Student: The target is acylphosphatase, with this sequence: MSATKSVSVDFEIFGKVQGVFFRKYTQKRALNLGLGGFVMNTSKGTVVGRIEGEQKKVKDMKQWLEKTGSPKSRIDRAVFSEEKPMTQASASGNKEQKVALSKR

The starting binder is this nanobody: QVQLVESGGGLVQAGGSLRLSCAASGSISDVLAMGWYRQAPGKQRELVAAINDGGDTNYADSVKGRFTISRDNAKNTVYLQMNSLKPGDTAVYYCNLFDREGRILKSYWGQGTQVTVSS

Predicted starting complex, target first:
């Protein structure tokens, strides 16, 4: 039994979430929680991405994505995938992967 | 069910180029993003590049300026042009697709294609 489990979860966030620094605040929060992944805008006005890391911290991040977001955002709905375990090679891999920002 | 088929991997000398392709087929609803991950032996799978449904891209810092992701929306196919390859790019490369299926978000993965860069 592992004391700490790393998981991966995908997300899509609906609302006023583009043009409000949502991706930048998502990156900042994920870094503070020690989580990796990515975050991108979509052509449908949503924000999508993946958050990876310690399950307890992923839970905190999901709550932030659903309830808080960036200061100017309005979050109407958050959709998450099932959490998937990250069972491969975590002892030799990079434990602090940054959430990558999309660039134009 | 969605199936992803990667191709284009192989053995190449450092400084060389490869082009990976990944074609998606099956019960696809609303593809929000496609991308490439890689996993070297003993390491965690890492993002290489992603492209959203509007053509915006996201790259790992280690590949910026060398790799280019693109997609053909009509074929639900994503490409990764890999230039100036280094031995450190050696890994199994996996295609990934985000599909919104009603109120469910699903992620699909290909079987992987080996890229080996010799010095």
């Amino acid at each position: 039994m592992s004391a700490t489990k790393s998981v991966s979860v995908d997300f899509e966030i609906f609302g006023k979430v583009q043009g409000v620094f949502f991706r930048k605040y998502t990156q900042k929060r994920a870094l503070n929680l020690g989580l990796g992944g990515f975050v991108m805008n979509t052509s449908k006005g949503t924000v999508v991405g993946r958050i990876e890391g310690e399950q307890k911290k992923v839970k905190d991040m999901k709550q932030w994505l659903e309830k808080t977001g960036s200061p100017k955002s309005r979050i109407d709905r958050a959709v998450f995938s099932e959490e998937k375990p990250m069972t491969q090679a975590s002892a030799s891999g990079n434990k602090e992967q940054k959430v990558a920002l999309s660039k134009r | 069910q969605v199936q992803l088929v990667e191709s284009g991997g192989g053995l190449v000398q450092a400084g060389g180029s490869l082009r990976l392709s990944c074609a998606a087929s099956g019960s696809i609803s609303d593809v929000l993003a496609m991308g490439w991950y890689r996993q070297a032996p003993g390491k965690q799978r890492e993002l290489v590049a992603a492209i959203n449904d509007g053509g915006d891209t996201n790259y790992a810092d280690s590949v910026k300026g060398r790799f280019t992701i693109s997609r053909d929306n009509a074929k639900n196919t994503v490409y990764l042009q890999m230039n100036s390859l280094k031995p450190g790019d050696t890994a199994v490369y996996y295609c990934n697709l985000f599909d919104r299926e009603g109120r469910i978000l699903k992620s699909y993965w290909g079987q992987g294609t080996q890229v080996t860069v010799s010095s």

Tutor: Every structure and binding effect we discuss is computed rather than measured.

Student: Evaluate p.Gly54Ser with p.Asp56Ser in the nanobody: better binder, worse binder, or equivalent?

Tutor: Equivalent, by prediction, so the starting design stays. Binder Ser54, like glycine, only grazes target Ser43. Binder position 56 trades a salt bridge with target Arg104 for a hydrogen bond to the target's Lys103 backbone, perhaps an even exchange.

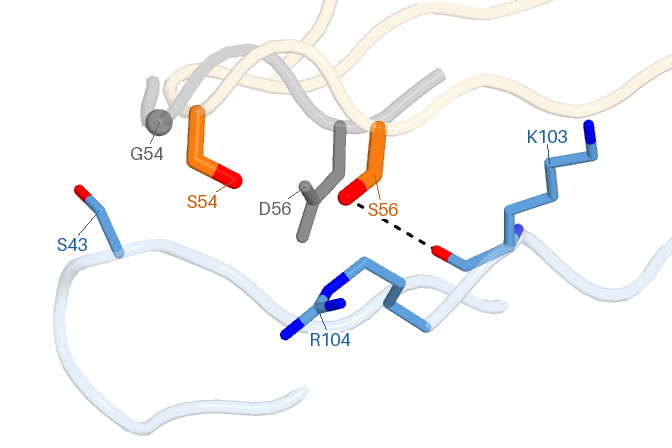
Changes p.Gly54Ser and p.Asp56Ser, with old side chains gray, new ones orange, and target Ser43, Lys103 and Arg104 blue. Each close-up shows one of several predicted models, with close polar atoms joined by dashes; only those that persist from model to model count as bonds in the text.

Student: Is it true, as my colleague thinks, that p.Gly54Leu binds more poorly?

Tutor: No, it is predicted to bind more strongly and becomes the best design so far. Leucine rests against target Thr42 and Ser43, where glycine offers almost nothing. That added packing seems to outweigh binder Asp53 losing its salt bridge with target Lys44.

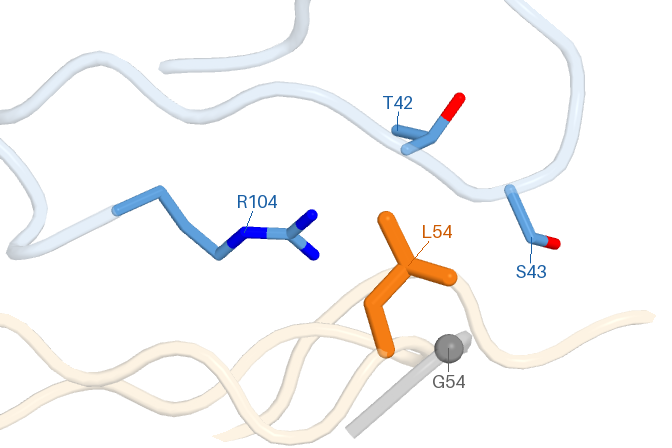
Change p.Gly54Leu with target Thr42, Ser43 and Arg104.

Student: Should I prioritize p.Phe98Trp with p.Leu105Ile?

Tutor: No, predicted binding falls sharply. Binder Trp98 keeps phenylalanine's contacts with target Asp10, Phe38, Gly49 and Arg50, adding Val48. Binder Ile105 keeps target Asp10 and Phe11, adding Glu12. These contacts don't explain the fall, and neither change is isolated.

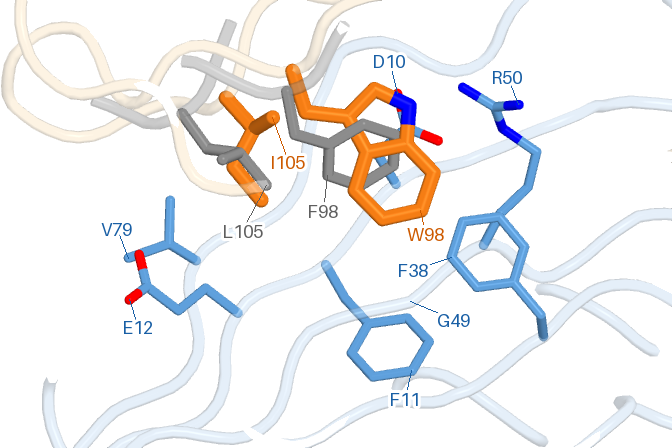
Changes p.Phe98Trp and p.Leu105Ile with target Asp10, Phe11, Glu12, Phe38 and Arg50.

Student: How does p.Asp56Thr compare with the best design so far?

Tutor: It is predicted to underperform. Binder Asp56 lies against target Arg104 and forms a salt bridge, whereas threonine scarcely reaches the target. The likely cost is losing those interactions without a replacement at this position.

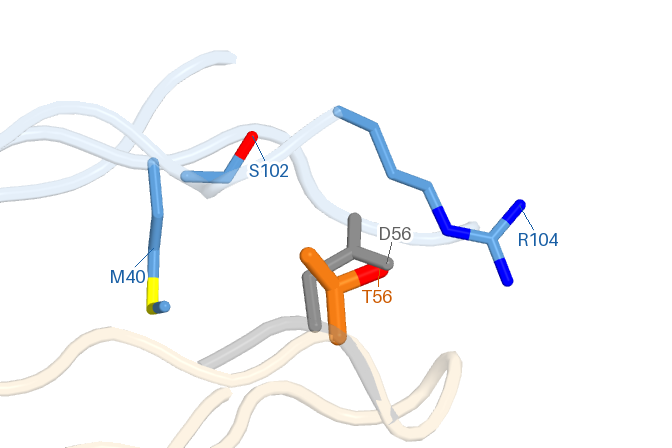
Change p.Asp56Thr with target Met40, Ser102 and Arg104.

Student: Evaluate p.Asn96His with p.Leu105Asn: better, worse, or equivalent?

Tutor: A far worse binder, as modelled. Binder position 96 loses its hydrogen bond to target Arg50. Binder position 105 exchanges packing against target Asp10 and Phe11 for a hydrogen bond to Glu12, which may poorly repay the lost nonpolar contact. Either change could contribute.

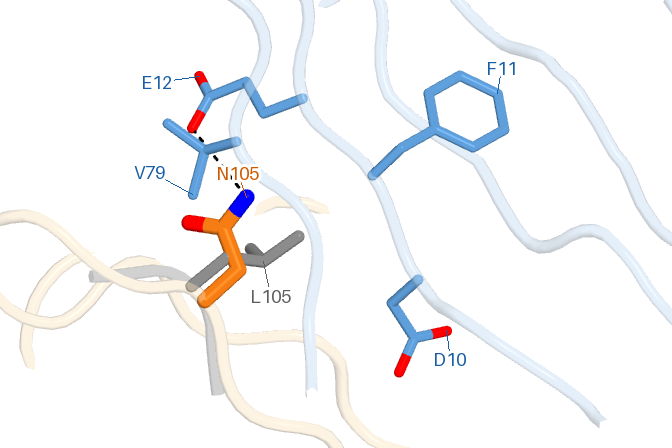
Change p.Leu105Asn with target Asp10, Phe11 and Glu12.

Student: My colleague thinks p.Ser107Asn weakens binding. Do you agree?

Tutor: Yes, that is the prediction. Both side chains hydrogen-bond to target Asp10 and Arg50, but binder Phe98 loses its packing against that arginine. The larger amide may disturb its neighbours.

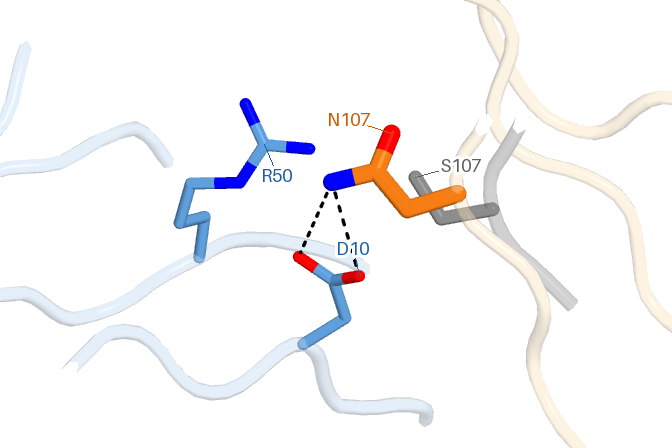
Change p.Ser107Asn with target Asp10 and Arg50.

Student: Does p.Asp30Lys with p.Arg100Met deserve priority?

Tutor: No, computed binding drops steeply. Binder position 30 loses its salt bridge with target Lys44. Binder Met100 still touches target Glu12, but lacks arginine's salt bridge there and its packing against target Phe14 and Lys44. Charge pairing probably matters, though the changes' effects can't be separated.

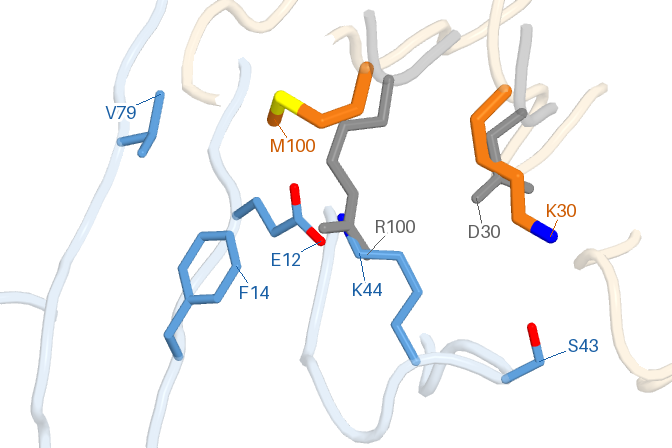
Changes p.Asp30Lys and p.Arg100Met with target Glu12, Phe14 and Lys44.

Student: Evaluate how p.Arg103Tyr affects the binder.

Tutor: It is expected to underperform the best design so far. Tyrosine removes a positive charge near target Arg77 and lies against that residue and target Phe14. However, packing elsewhere against target Lys44, Arg50 and Arg104 is lost, possibly outweighing the local gain.

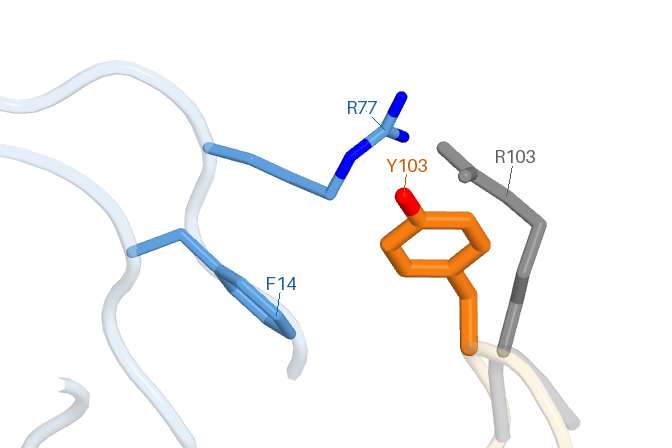
Change p.Arg103Tyr with target Phe14 and Arg77.

Student: Is p.Asn96Glu better, worse, or equivalent?

Tutor: Worse, by prediction. A salt bridge replaces the hydrogen bond to target Arg50, which doesn't explain the decline. Perhaps the new negative charge sits uneasily near target Asp10.

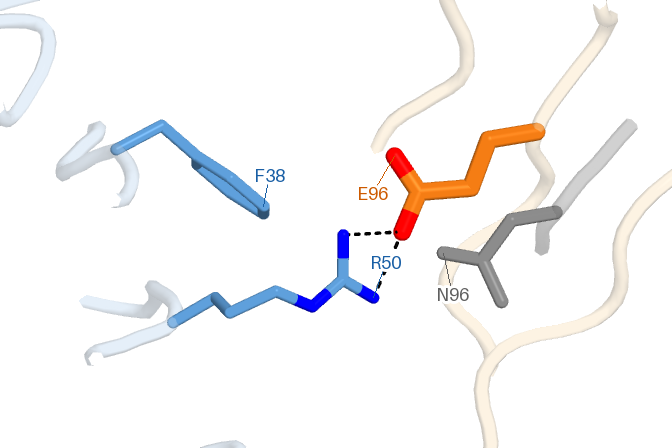
Change p.Asn96Glu with target Phe38 and Arg50.

Student: Does p.Asn58Leu bind more poorly, as my colleague suspects?

Tutor: No, modelled binding strengthens, and this variant becomes the best design so far. Leucine gives up a hydrogen bond to the target's Ala100 backbone, keeps packing against target Met40, Ala100 and Ser102, and adds Phe38 and Leu101. This largely hydrophobic patch apparently prefers a nonpolar partner.

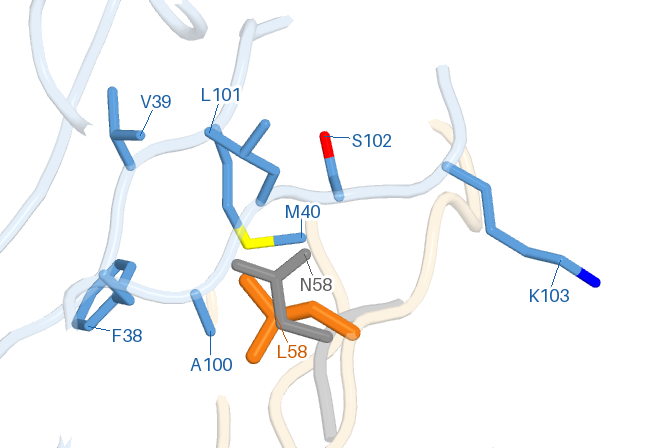
Change p.Asn58Leu with target Phe38, Met40, Ala100, Leu101 and Ser102.

Student: Should I prioritize p.Asp53Ser?

Tutor: No particular reason; predicted binding is about unchanged, so binder Asp53 stays. Serine loses aspartate's hydrogen bonds to the side chain and backbone of target Ser43. They may be dispensable, or offset by new packing from binder Phe98 and Leu105.

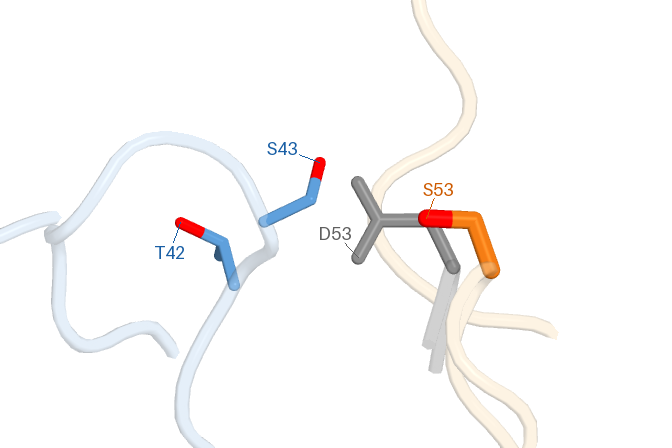
Change p.Asp53Ser with target Thr42 and Ser43.

Student: How does p.Asp53His with p.Ser107Glu compare?

Tutor: It is predicted to underperform badly. Binder His53 loses the hydrogen bonds to target Ser43. Binder Glu107 forms salt bridges with target Arg50 and Lys84, but puts negative charge beside target Asp10, serine's hydrogen-bond partner. Repulsion is plausible, although histidine may share responsibility.

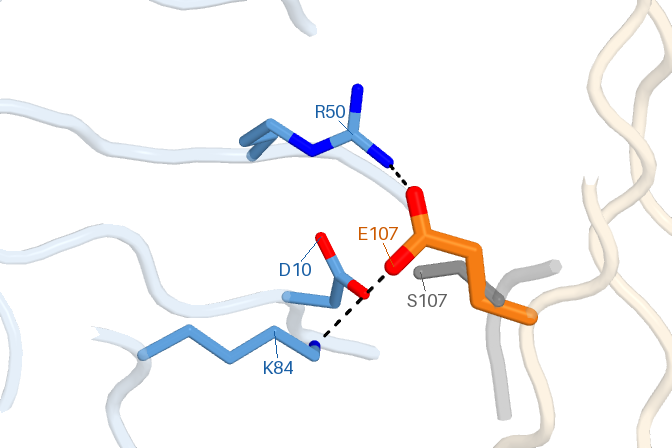
Change p.Ser107Glu with target Asp10, Arg50 and Lys84.

Student: Evaluate p.Asp56Gln with p.Phe98Ile: better, worse, or equivalent?

Tutor: Better, as computed, so both changes carry forward. Binder Gln56 lies against target Arg104, as aspartate does. Binder Ile98 keeps target Asp10 and Phe38 while trading Gly49 for Val48. A compact hydrophobic side chain may suit these strands, but neither change earns the credit alone.

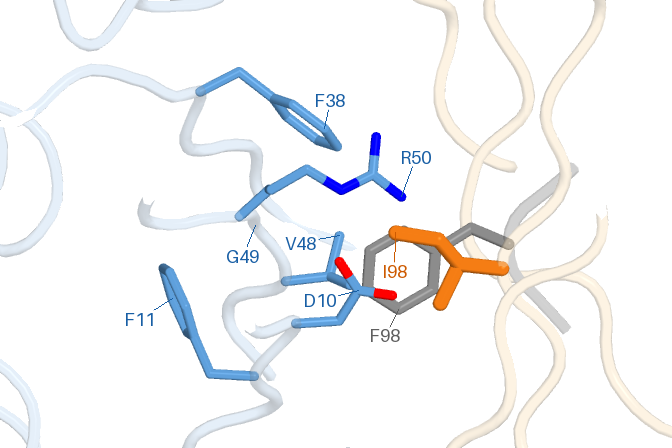
Change p.Phe98Ile with target Asp10, Phe38, Val48 and Gly49.

Student: My colleague expects poorer binding from p.Asn96Lys. What is your opinion?

Tutor: Predicted binding is comparable, so binder Asn96 stays. Lysine replaces the hydrogen bond to target Arg50 with a salt bridge to target Asp10, while bringing positive charge near that arginine. Attraction and repulsion may cancel.

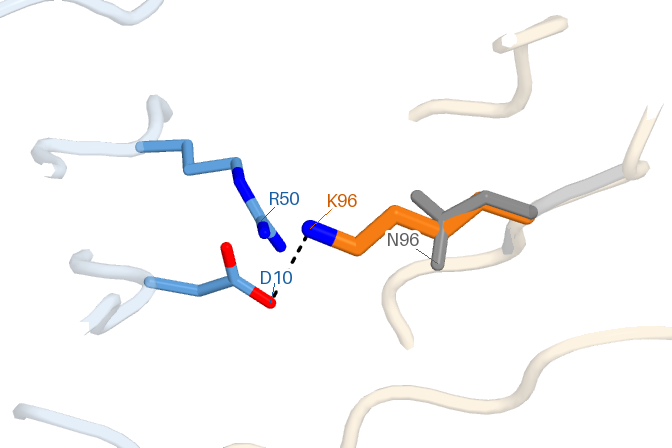
Change p.Asn96Lys with target Asp10 and Arg50.

Student: Should p.Asn52Phe be a priority?

Tutor: No, modelled binding falls. The ring keeps contact with target Met40 and adds Phe38 and Val48, but loses asparagine's hydrogen bond to the target's Asn41 backbone. Binder Ile98 also loses contact with target Val48, suggesting crowding.

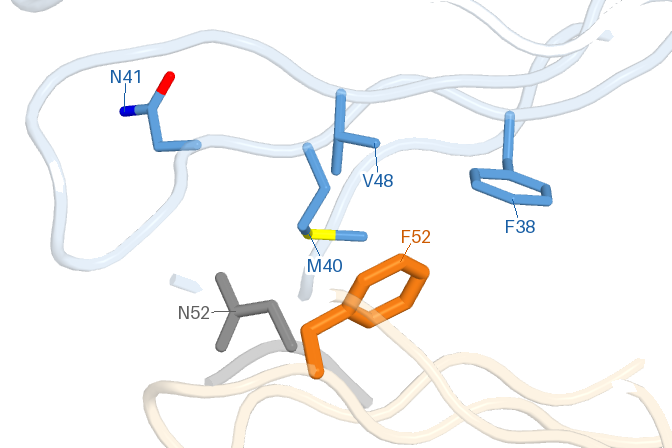
Change p.Asn52Phe with target Phe38, Met40, Asn41 and Val48.

Student: Evaluate how p.Asp30Asn with p.Ser107Tyr affects the binder.

Tutor: It is expected to underperform. Binder Asn30 loses the salt bridge with target Lys44. Binder Tyr107 replaces hydrogen bonds to target Asp10 and Arg50 with packing against target Asp10, Ser81 and Lys84. Either polar loss could matter.

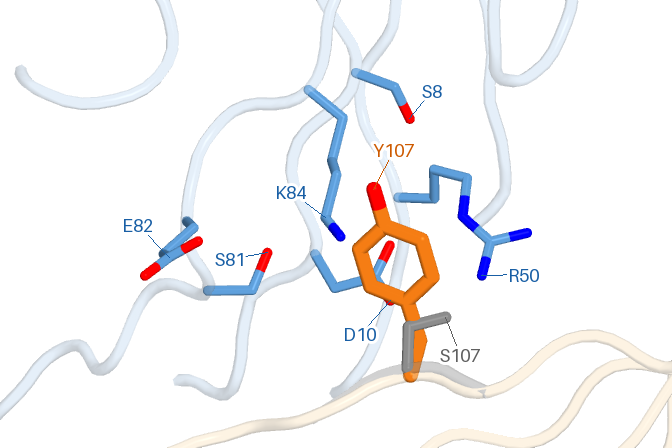
Change p.Ser107Tyr with target Asp10, Arg50, Ser81 and Lys84.

Student: Is p.Asn52Tyr better, worse, or equivalent?

Tutor: Far worse, by prediction. Like phenylalanine, tyrosine meets target Phe38, Met40 and Val48 and loses the backbone hydrogen bond. Binder Leu32, Leu58 and Ile98 each lose some packing, again suggesting crowding, though the contacts don't clearly explain the larger penalty.

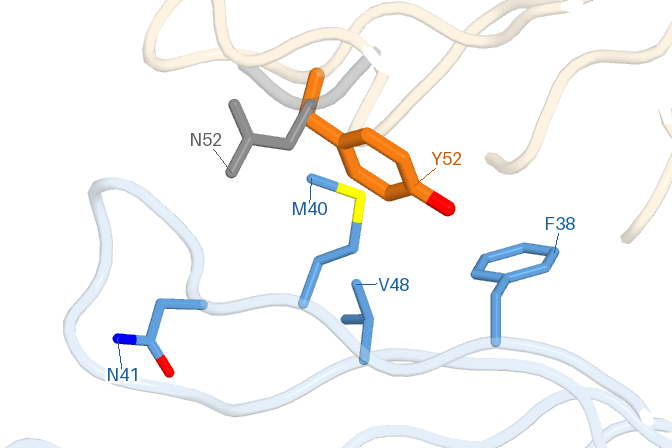
Change p.Asn52Tyr with target Phe38, Met40, Asn41 and Val48.

Student: Is my colleague correct that p.Asn52Gly binds more poorly?

Tutor: No, computed binding is comparable, and binder Asn52 stays. Glycine hardly reaches target Met40 and loses the bond to the target's Asn41 backbone, but binder Gln56 takes over both roles. It does so with phenylalanine too, so bulk seems the likelier problem with the rings.

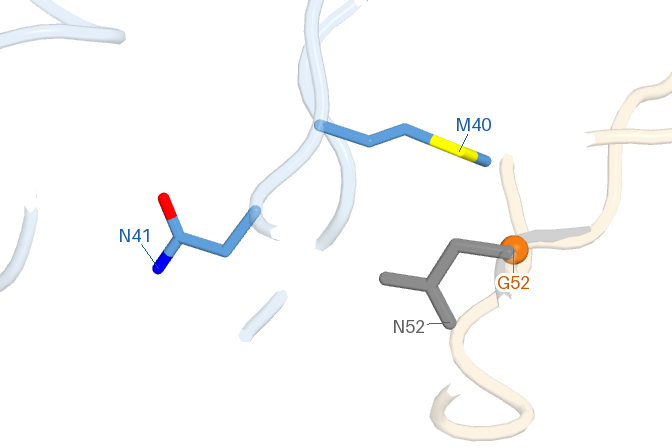
Change p.Asn52Gly with target Met40 and Asn41.

Student: Should I prioritize p.Asn96His alone?

Tutor: No particular reason; predicted binding is similar, so it isn't kept. Histidine hydrogen-bonds to target Asp10 instead of Arg50. This points toward p.Leu105Asn as the trouble in the earlier pair, although the surrounding design now differs.

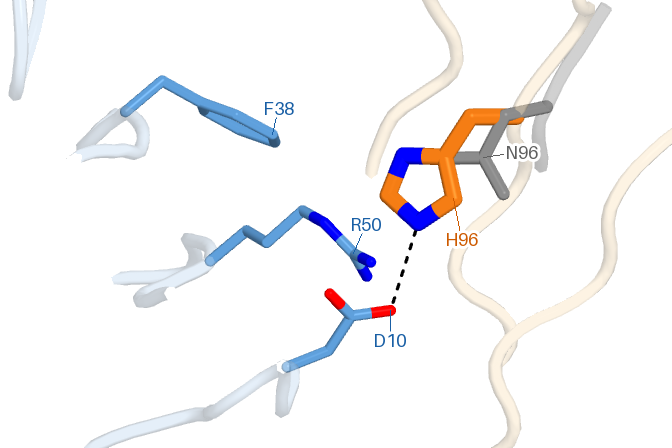
Change p.Asn96His with target Asp10, Phe38 and Arg50.

Student: Which design is best overall?

Tutor: The one carrying p.Gly54Leu, p.Asp56Gln, p.Asn58Leu and p.Phe98Ile. It is predicted to bind far better than the start, with a confidently modelled interface. Its sequence is: QVQLVESGGGLVQAGGSLRLSCAASGSISDVLAMGWYRQAPGKQRELVAAINDLGQTLYADSVKGRFTISRDNAKNTVYLQMNSLKPGDTAVYYCNLIDREGRILKSYWGQGTQVTVSS

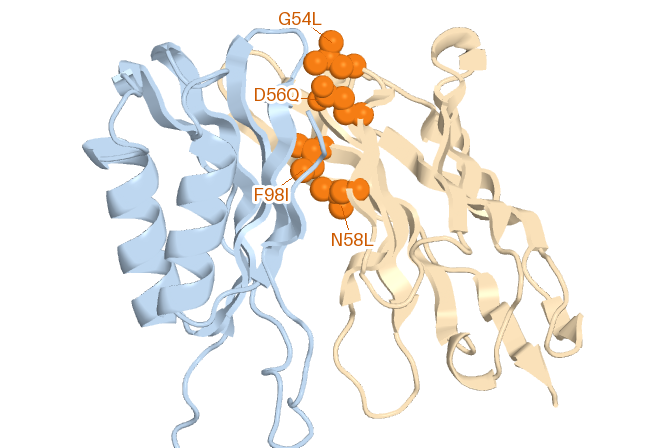
The whole final complex, with the target pale blue, the binder pale orange, and side chains that differ from the start as orange spheres.

Student: What does this target want from a binder?

Tutor: The predictions favor medium-sized hydrophobic side chains in the binder's CDR2 loop: Leu54 against target Thr42 and Ser43, and Leu58 on the patch around target Phe38, Met40 and Leu101. In CDR3, they favor keeping Leu105 against target Phe11 and placing Ile98 against target Phe38 and Val48, the latter supported only together with binder Gln56.

They also favor small, polar Ser107 on the binder, hydrogen-bonded to the oppositely charged target Asp10 and Arg50. Paired changes suggest keeping binder Asp30 opposite target Lys44, and binder Arg100 opposite target Glu12.

On the binder, they disfavor aromatic rings at position 52, Thr56, Glu96, Tyr103 and probably larger side chains at 107. Extra contacts or salt bridges don't reliably improve predicted binding here, so a new side chain should suit both the available space and the neighbouring charges.